The target is an HI0074 family nucleotidyltransferase substrate binding protein from Sulfurivirga: MTDYSKLARALIHLRAQYDNWRTLPESTPALIREAVQESVIHRFETAWDALWKGLKRYLQDEVGLAEVPNGPNPILRLANENQLLPSSIDEWLYYARLRVQTAHDYSEQKAQEALEAMARFIADAEKLFSVLTGTTPDAYSPTR

The starting nanobody, numbered sequentially along its chain: EVQLVESGGGLVQAGGSLRLSCVASGIIFSLVTMAWYRQPPGNERDWVATIGRRSTRYADSVKGRFTVSRDNAKNTLYLQMNSLEPEDTATYYCWDALSQIWGQGTLVTVSS

Computed backbone of the complex, before any changes:
């Protein structure tokens, strides 16, 4: 039974921290700004991991596929073949690369690349959440 | 181009029933997540029900009273509304999750 509550919360928390980061005053101390930035990246990683796993379960349960691969890229390709993605497969594979980059040798340059794509990712992730659930993360309520 | 057209709204007495229809064009109807939303007068649009390929989900306020279904041969989404209450008064919209397209709405008024 697929429960999207973890994904919904992860997306809510990511958007909230991204909006906070985007609106930090110019006077914000550098150490505080760096901490908020790192929190956005961490929340992106959490949301990404929950998203592709939620998509995997959707392919199993709603589409009813007998064999579903284990890994984000093959899941995204399969979702694309099943017309589930709200934007191009190239955009989704790019988000997958950003996730790998943030987990590998972290650098300020890679963090800035992820932050520059963050608004686009959040919008796409929320649209995909709607495809999975028919509602927004804020309105999501699991059924028992 | 995706287009959604709702119909079946009207005036009904409390306790009554009504069936709404949403005819879709420009989508592969059997593969998409669709939903019903409603907007009570002066309020924001609220989620009502979702239909996926194999499952349905309902807002707590309508669970047990409303049923969402679809007819893939007619590209039509339905909302069967039973035991209607005055709080169900709203403009009802169908919505396609993938395209993010809304219909224009159909007004349901439930009188006491």
């Amino acid at each position: 039974m697929t429960d999207y509550s973890k994904l919904a919360r992860a997306l809510i928390h990511l958007r909230a921290q991204y909006d906070n980061w985007r609106t930090l005053p110019e006077s914000t101390p550098a150490l505080i700004r760096e901490a908020v930035q790192e929190s956005v990246i961490h929340r992106f990683e959490t949301a990404w991991d929950a998203l592709w796993k939620g998509l995997k379960r959707y392919l199993q349960d709603e589409v009813g596929l007998a064999e579903v691969p284990n890994g984000p890229n093959p899941i995204l390709r399969l979702a694309n073949e099943n017309q589930l993605l709200p934007s191009s497969i190239d955009e989704w594979l790019y988000y997958a690369r950003l996730r790998v980059q943030t987990a590998h040798d972290y650098s300020e340059q890679k963090a800035q690349e992820a932050l520059e794509a963050m608004a686009r990712f959040i919008a796409d992730a929320e649209k995909l959440f709607s495809v999975l659930t028919g509602t927004t993360p804020d309105a999501y309520s699991p059924t028992r | 181009e995706v287009q959604l057209v709702e119909s079946g709204g009207g005036l009904v007495q409390a306790g009554g029933s009504l069936r709404l229809s949403c005819v879709a064009s420009g989508i592969i109807f059997s593969l998409v997540t669709m939903a019903w939303y409603r907007q009570p007068p002066g309020n924001e649009r609220d989620w009502v029900a979702t239909i996926g390929r194999r499952s349905t989900r309902y807002a707590d306020s309508v669970k047990g009273r409303f049923t969402v279904s679809r007819d893939n041969a007619k590209n039509t989404l339905y909302l069967q509304m039973n035991s209607l209450e005055p709080e169900d008064t709203a403009t009802y919209y169908c919505w396609d999750a993938l395209s993010q397209i809304w219909g224009q709405g159909t007004l349901v008024t439930v009188s006491s």

Every structure here is predicted, and every outcome comes from comparing computed interface scores, not from measurement.

What happens when S55Y and R57L enter the nanobody's CDR2 together?

Result: The mutant ranks far worse than the starting design, our first template, and has no reliable pose. In the template, Ser55 hydrogen bonds to the target's Glu62 through both backbone and side chain, while Arg57 rests against the target's Tyr140 and bonds to the Ser141 backbone. Tyrosine may be too bulky, and leucine has no side-chain donor, but the two effects cannot be separated.

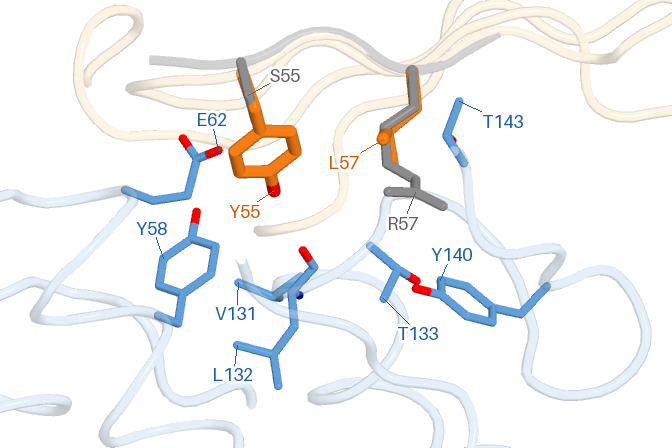
S55Y and R57L overlaid on the template's pose near target Glu62 and Tyr140, with old side chains gray, new ones orange and target residues blue. Only one of the repeated predictions is pictured each time, with dashes for its possible hydrogen bonds; the discussion ignores those that don't recur across predictions.

How does the neighboring CDR2 swap R54K fare?

Result: The score is essentially unchanged, so the template stays. Like arginine, Lys54 lies against the target's Glu62 and hydrogen bonds to it through its own backbone. That bond needs no particular side chain, which probably explains why either long, positive residue serves.

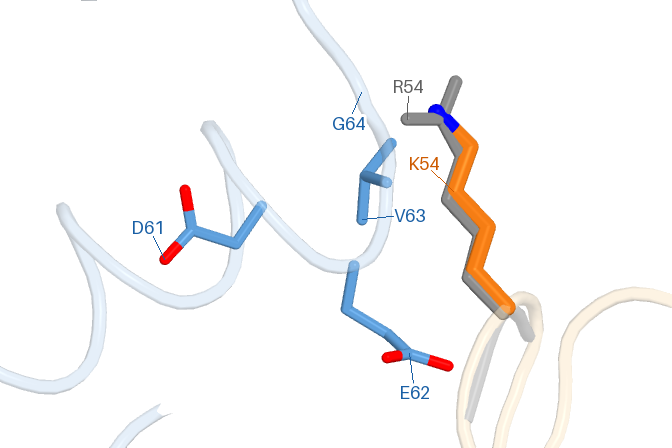
R54K beside target Asp61, Glu62 and Val63.

What about T33Y, in CDR1?

Result: This mutant is far inferior by the score, and the model cannot place it with confidence. The template's Thr33 hydrogen bonds to the target's Tyr58 and to the backbone of Val131, and also packs against that valine. Tyrosine keeps a hydroxyl but carries it on a large ring, likely too much for this close approach to a helix.

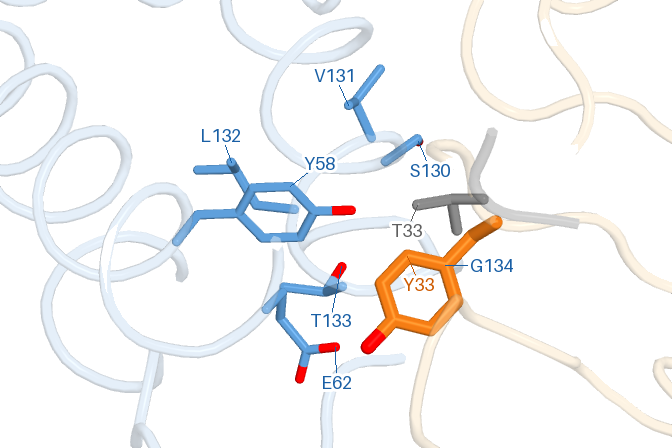
T33Y with target Tyr58, Glu62 and Val131.

What do A97F and L98F do in CDR3?

Result: Together they rank far worse and leave no dependable pose. Ala97 and Leu98 both sit against the target's Val131. Phenylalanine preserves their nonpolar character, so size or shape is the likelier problem, though either ring could be responsible.

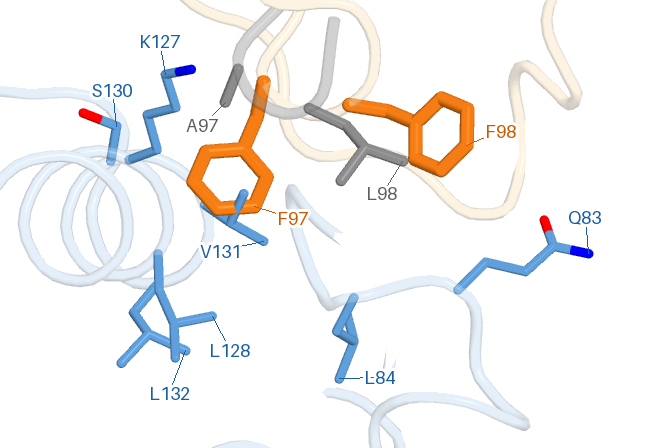
A97F and L98F overlaid on the template's pose around target Lys127, Ser130 and Val131.

How does T50L, in CDR2, compare with the template?

Result: It ranks far worse, with no trustworthy placement on the target. Thr50 hydrogen bonds to the backbone of the target's Thr133 and packs against Gly134, where a helix gives way to a loop. Leucine removes the hydroxyl and adds bulk, and both changes plausibly clash with the needs of exposed backbone.

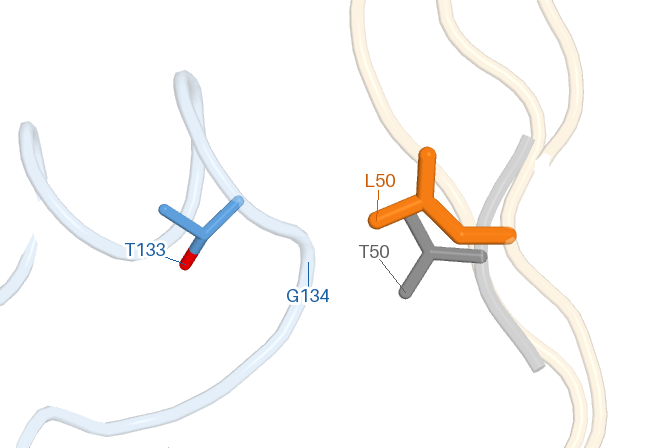
T50L next to target Thr133 and Gly134.

And T50S at the same position?

Result: The mutant is superior by the score and becomes the template. Ser50 keeps the bond to the target's Thr133 backbone and the packing on Gly134, and adds a bond to the Gly134 backbone. The nanobody's Arg57 also gains contact with the target's Met1 and a bond to the Thr2 backbone. Dropping threonine's methyl group may let the hydroxyl settle more comfortably.

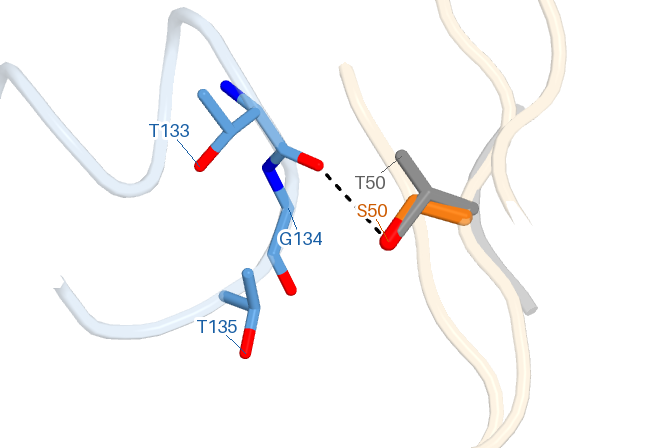
T50S with target Thr133, Gly134 and Thr135.

What does Q100W change in CDR3?

Result: It ranks worse, and Gln100 stays. Glutamine hydrogen bonds to the target's Ser130. Tryptophan does too, while spreading over Glu126, Lys127, Ser130 and Thr136.

Elsewhere the contacts shift. The nanobody's Tyr37 trades its bond to the target's Gly134 backbone for one to Thr135, and its Arg53 leaves Val63 and bonds to the Asn82 backbone. Its Ala97 gains packing on Ser130, but its Ser50 loses the Thr133 backbone bond. The large ring seems to buy local contact at the expense of the wider fit.

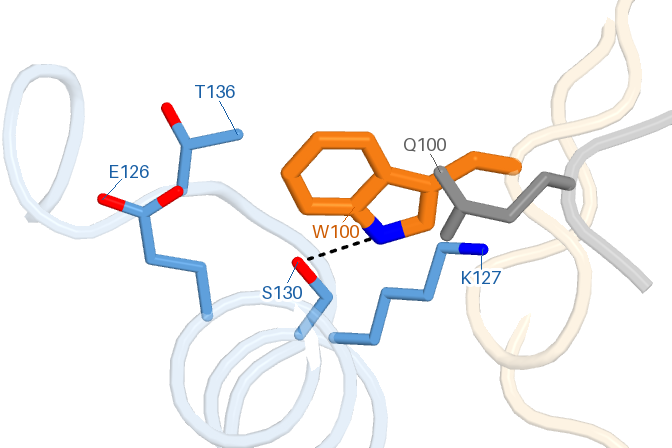
Q100W among target Glu126, Lys127, Ser130 and Thr136.

How do R53N in CDR2 and W95N in CDR3 fare as a pair?

Result: By the score the pair is far inferior, and no convincing pose emerges. Arg53 packs on the target's Val63 and bonds to Glu62 through its own backbone, while Trp95 covers the target's Ser130 and Gly134. Short, polar asparagine probably cannot replace that packing, although the mutant does not show which swap matters more.

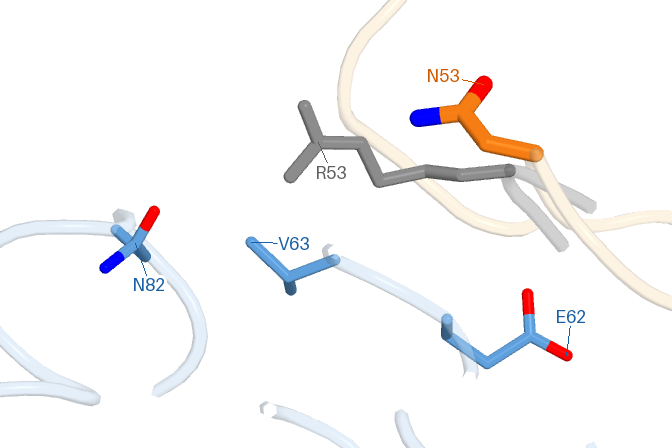
R53N overlaid on the template's pose near target Glu62, Val63 and Asn82.

What is the effect of I28N, in CDR1?

Result: This mutant ranks better and takes over as the template. Ile28 only grazes the target's Gln83, and Asn28 makes no consistent contact at all. The visible gain is in CDR3, where Ala97 now packs on the target's Ser130. A polar residue may suit this peripheral spot, but the contacts do not really explain the improvement.

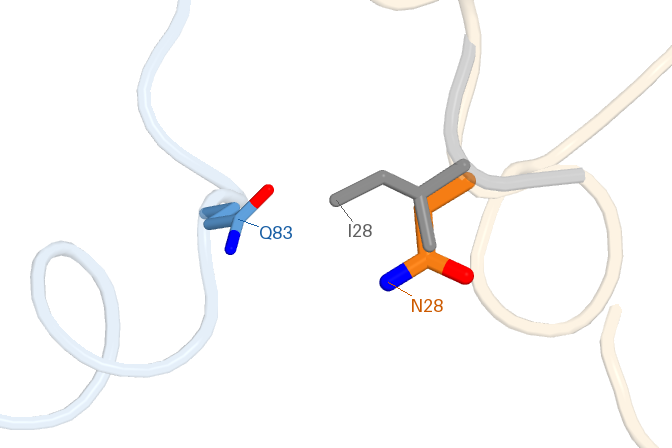
I28N near target Gln83.

Does L31M, also in CDR1, make a difference?

Result: The ranking holds about level, and the template is kept. Leu31 brushes the target's Tyr58, whereas Met31 brushes Asn82. With so little contact either way, one medium-sized nonpolar side chain appears as good as another.

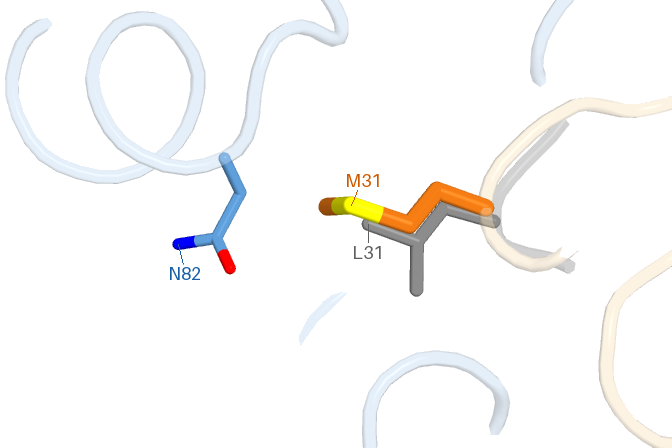
L31M near target Asn82.

What follows from S50G and S55G together in CDR2?

Result: The mutant ranks far worse, and its pose is uncertain. Ser50 bonds to the target's Thr133 backbone and packs on Gly134, while Ser55 bonds to Glu62 and touches Met1. Glycine removes both hydroxyls and makes the chain more flexible. Either effect, at either position, could account for the drop.

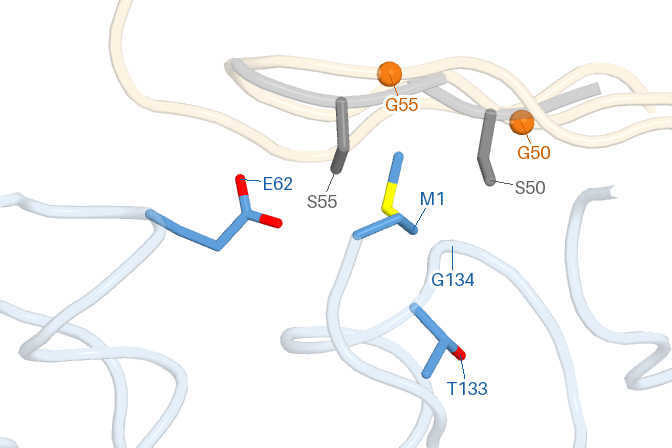
S50G and S55G with target Met1, Glu62, Thr133 and Gly134.

How does CDR1 respond to T33R?

Result: The swap is far inferior by the score. Arg33 forms a salt bridge with the target's Glu62, bonds to the Val131 and Leu132 backbones, and packs along Leu132, Thr133 and Gly134. It gives up threonine's bond to Tyr58 and packing on Val131. Meanwhile the nanobody's Arg57 loses the target's Met1, Thr2 and Tyr4, picking up the Ser141 backbone instead. As with tyrosine, a large side chain here seems to disturb the fit, and a salt bridge does not compensate.

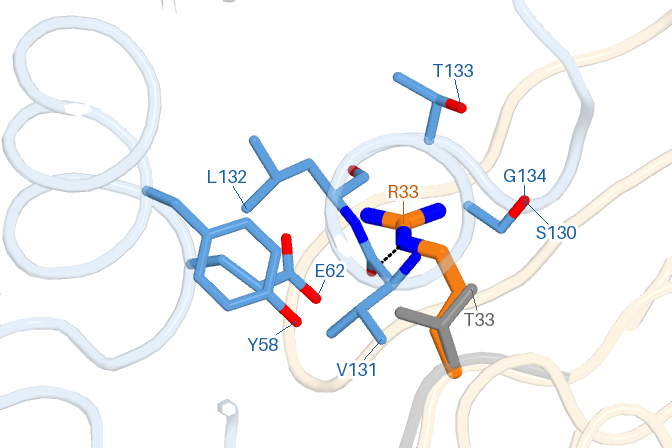
T33R with target Tyr58, Glu62 and the stretch from Ser130 to Gly134.

What comes of pairing V32N in CDR1 with S99N in CDR3?

Result: The pair ranks better, and both swaps pass into the template. Neither position holds a lasting target contact before or after. Elsewhere, the nanobody's Asn28 now hydrogen bonds to the target's Gln83, its Arg53 to the Asn82 backbone, and its Arg54 to the Glu62 backbone. The asparagines may help indirectly by adjusting the loops, but neither can be credited alone.

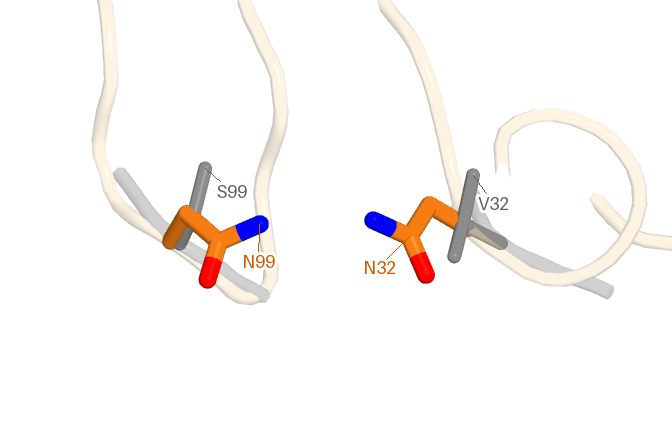
V32N and S99N, with no target residue close enough to be drawn.

Where does L31I, in CDR1, rank against this template?

Result: It comes out about even and is not carried forward. Leu31 now just skims the target's Gln83, and Ile31 packs against it properly. However, the nanobody's Asn28 loses its bond to that glutamine and its Arg53 loses contact with the target's Val63, so gain and loss may cancel.

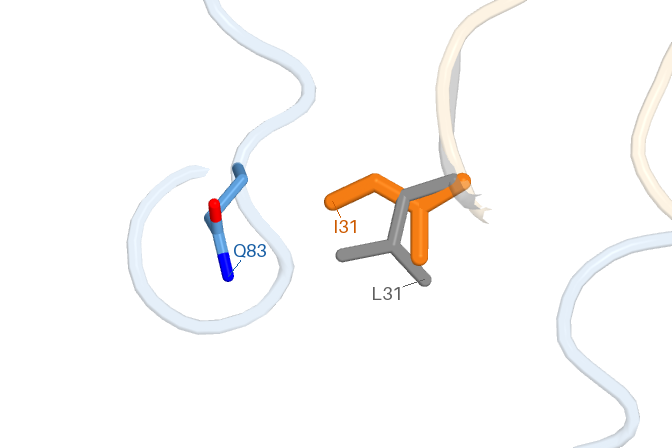
L31I beside target Gln83.

What does T33R do alongside Asn32 and Asn99?

Result: Again it ranks far worse. Arg33 keeps threonine's backbone bond and packing at the target's Val131, and adds the Glu62 salt bridge, a bond to the Leu132 backbone and packing from Leu132 to Gly134. Yet the nanobody's Asn28 lets go of Gln83, its Arg54 of the Glu62 backbone, and its Arg57 of Met1. On both templates, making room for arginine appears to cost contacts elsewhere.

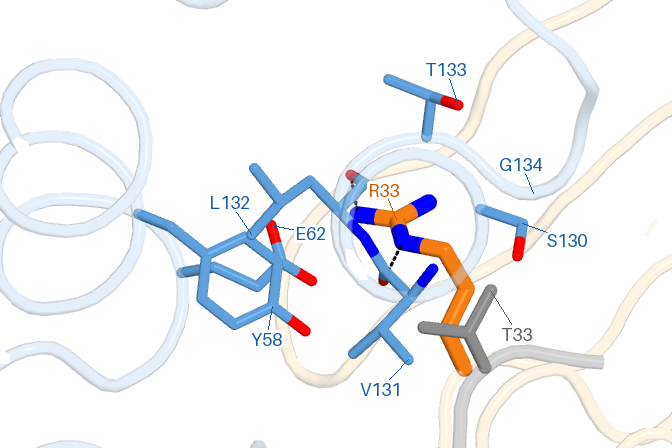
T33R with target Glu62, Val131, Leu132, Thr133 and Gly134.

How does L31I fare when joined by A97R in CDR3?

Result: The combination is far inferior by the score and yields no credible pose. Leu31 is only lightly in contact with the target's Gln83, while Ala97 nestles against Ser130 and Val131. Since L31I alone is neutral on this template, A97R is the likely cause. A long, charged side chain probably cannot fit where a methyl group meets the helix.

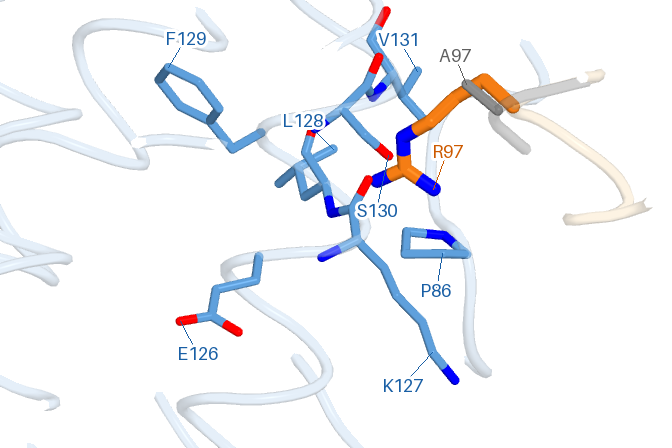
A97R overlaid on the template's pose near target Lys127, Ser130 and Val131.

The best design carries I28N, V32N, T50S and S99N, ranks far better than the start, and has a confidently predicted interface: EVQLVESGGGLVQAGGSLRLSCVASGINFSLNTMAWYRQPPGNERDWVASIGRRSTRYADSVKGRFTVSRDNAKNTLYLQMNSLEPEDTATYYCWDALNQIWGQGTLVTVSS

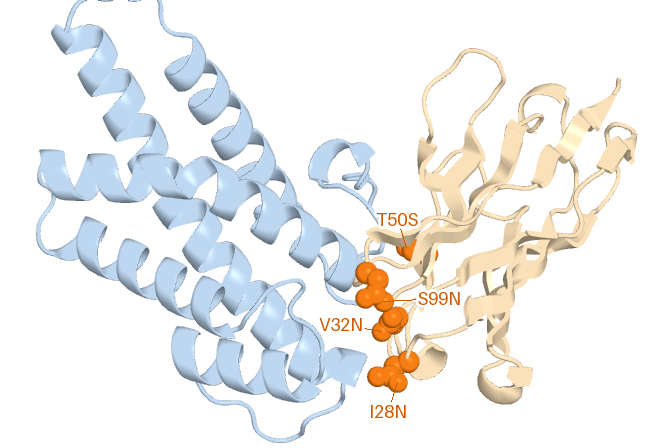
The final complex, with the target pale blue, the nanobody pale orange and side chains that differ from the start as orange spheres.

What does this target want from a binder? Along its Ser130 to Thr135 stretch, the predictions favor a close fit and hydrogen bonds to exposed backbone. That means small hydroxyl side chains on the nanobody: threonine at 33, and serine in preference to threonine at 50. Ala97 and Leu98 supply compact nonpolar packing on the target's Val131, while Trp95 and Gln100 meet Ser130. The framework's Tyr37 bonds to the target's Gly134 backbone, and its Trp47 rests on Thr135.

The other modelled anchor is the target's Glu62, held by the backbone of nanobody residues 53 to 55 and the Ser55 hydroxyl. Position 54 accepted lysine as well as arginine. The nanobody's Arg53 reaches the target's Val63 and Asn82, and its Arg57 spans the N-terminus and Tyr140, though neither was swapped alone. At the edge, the predictions favor asparagine at 28 and the asparagine pair at 32 and 99, while position 31 tolerates leucine, methionine or isoleucine.

They disfavor bulk at nanobody positions 33, 50, 100 and probably 97, and the paired removal of the serine hydroxyls at 50 and 55. Even a new salt bridge or broader packing can rank worse when contacts elsewhere are lost.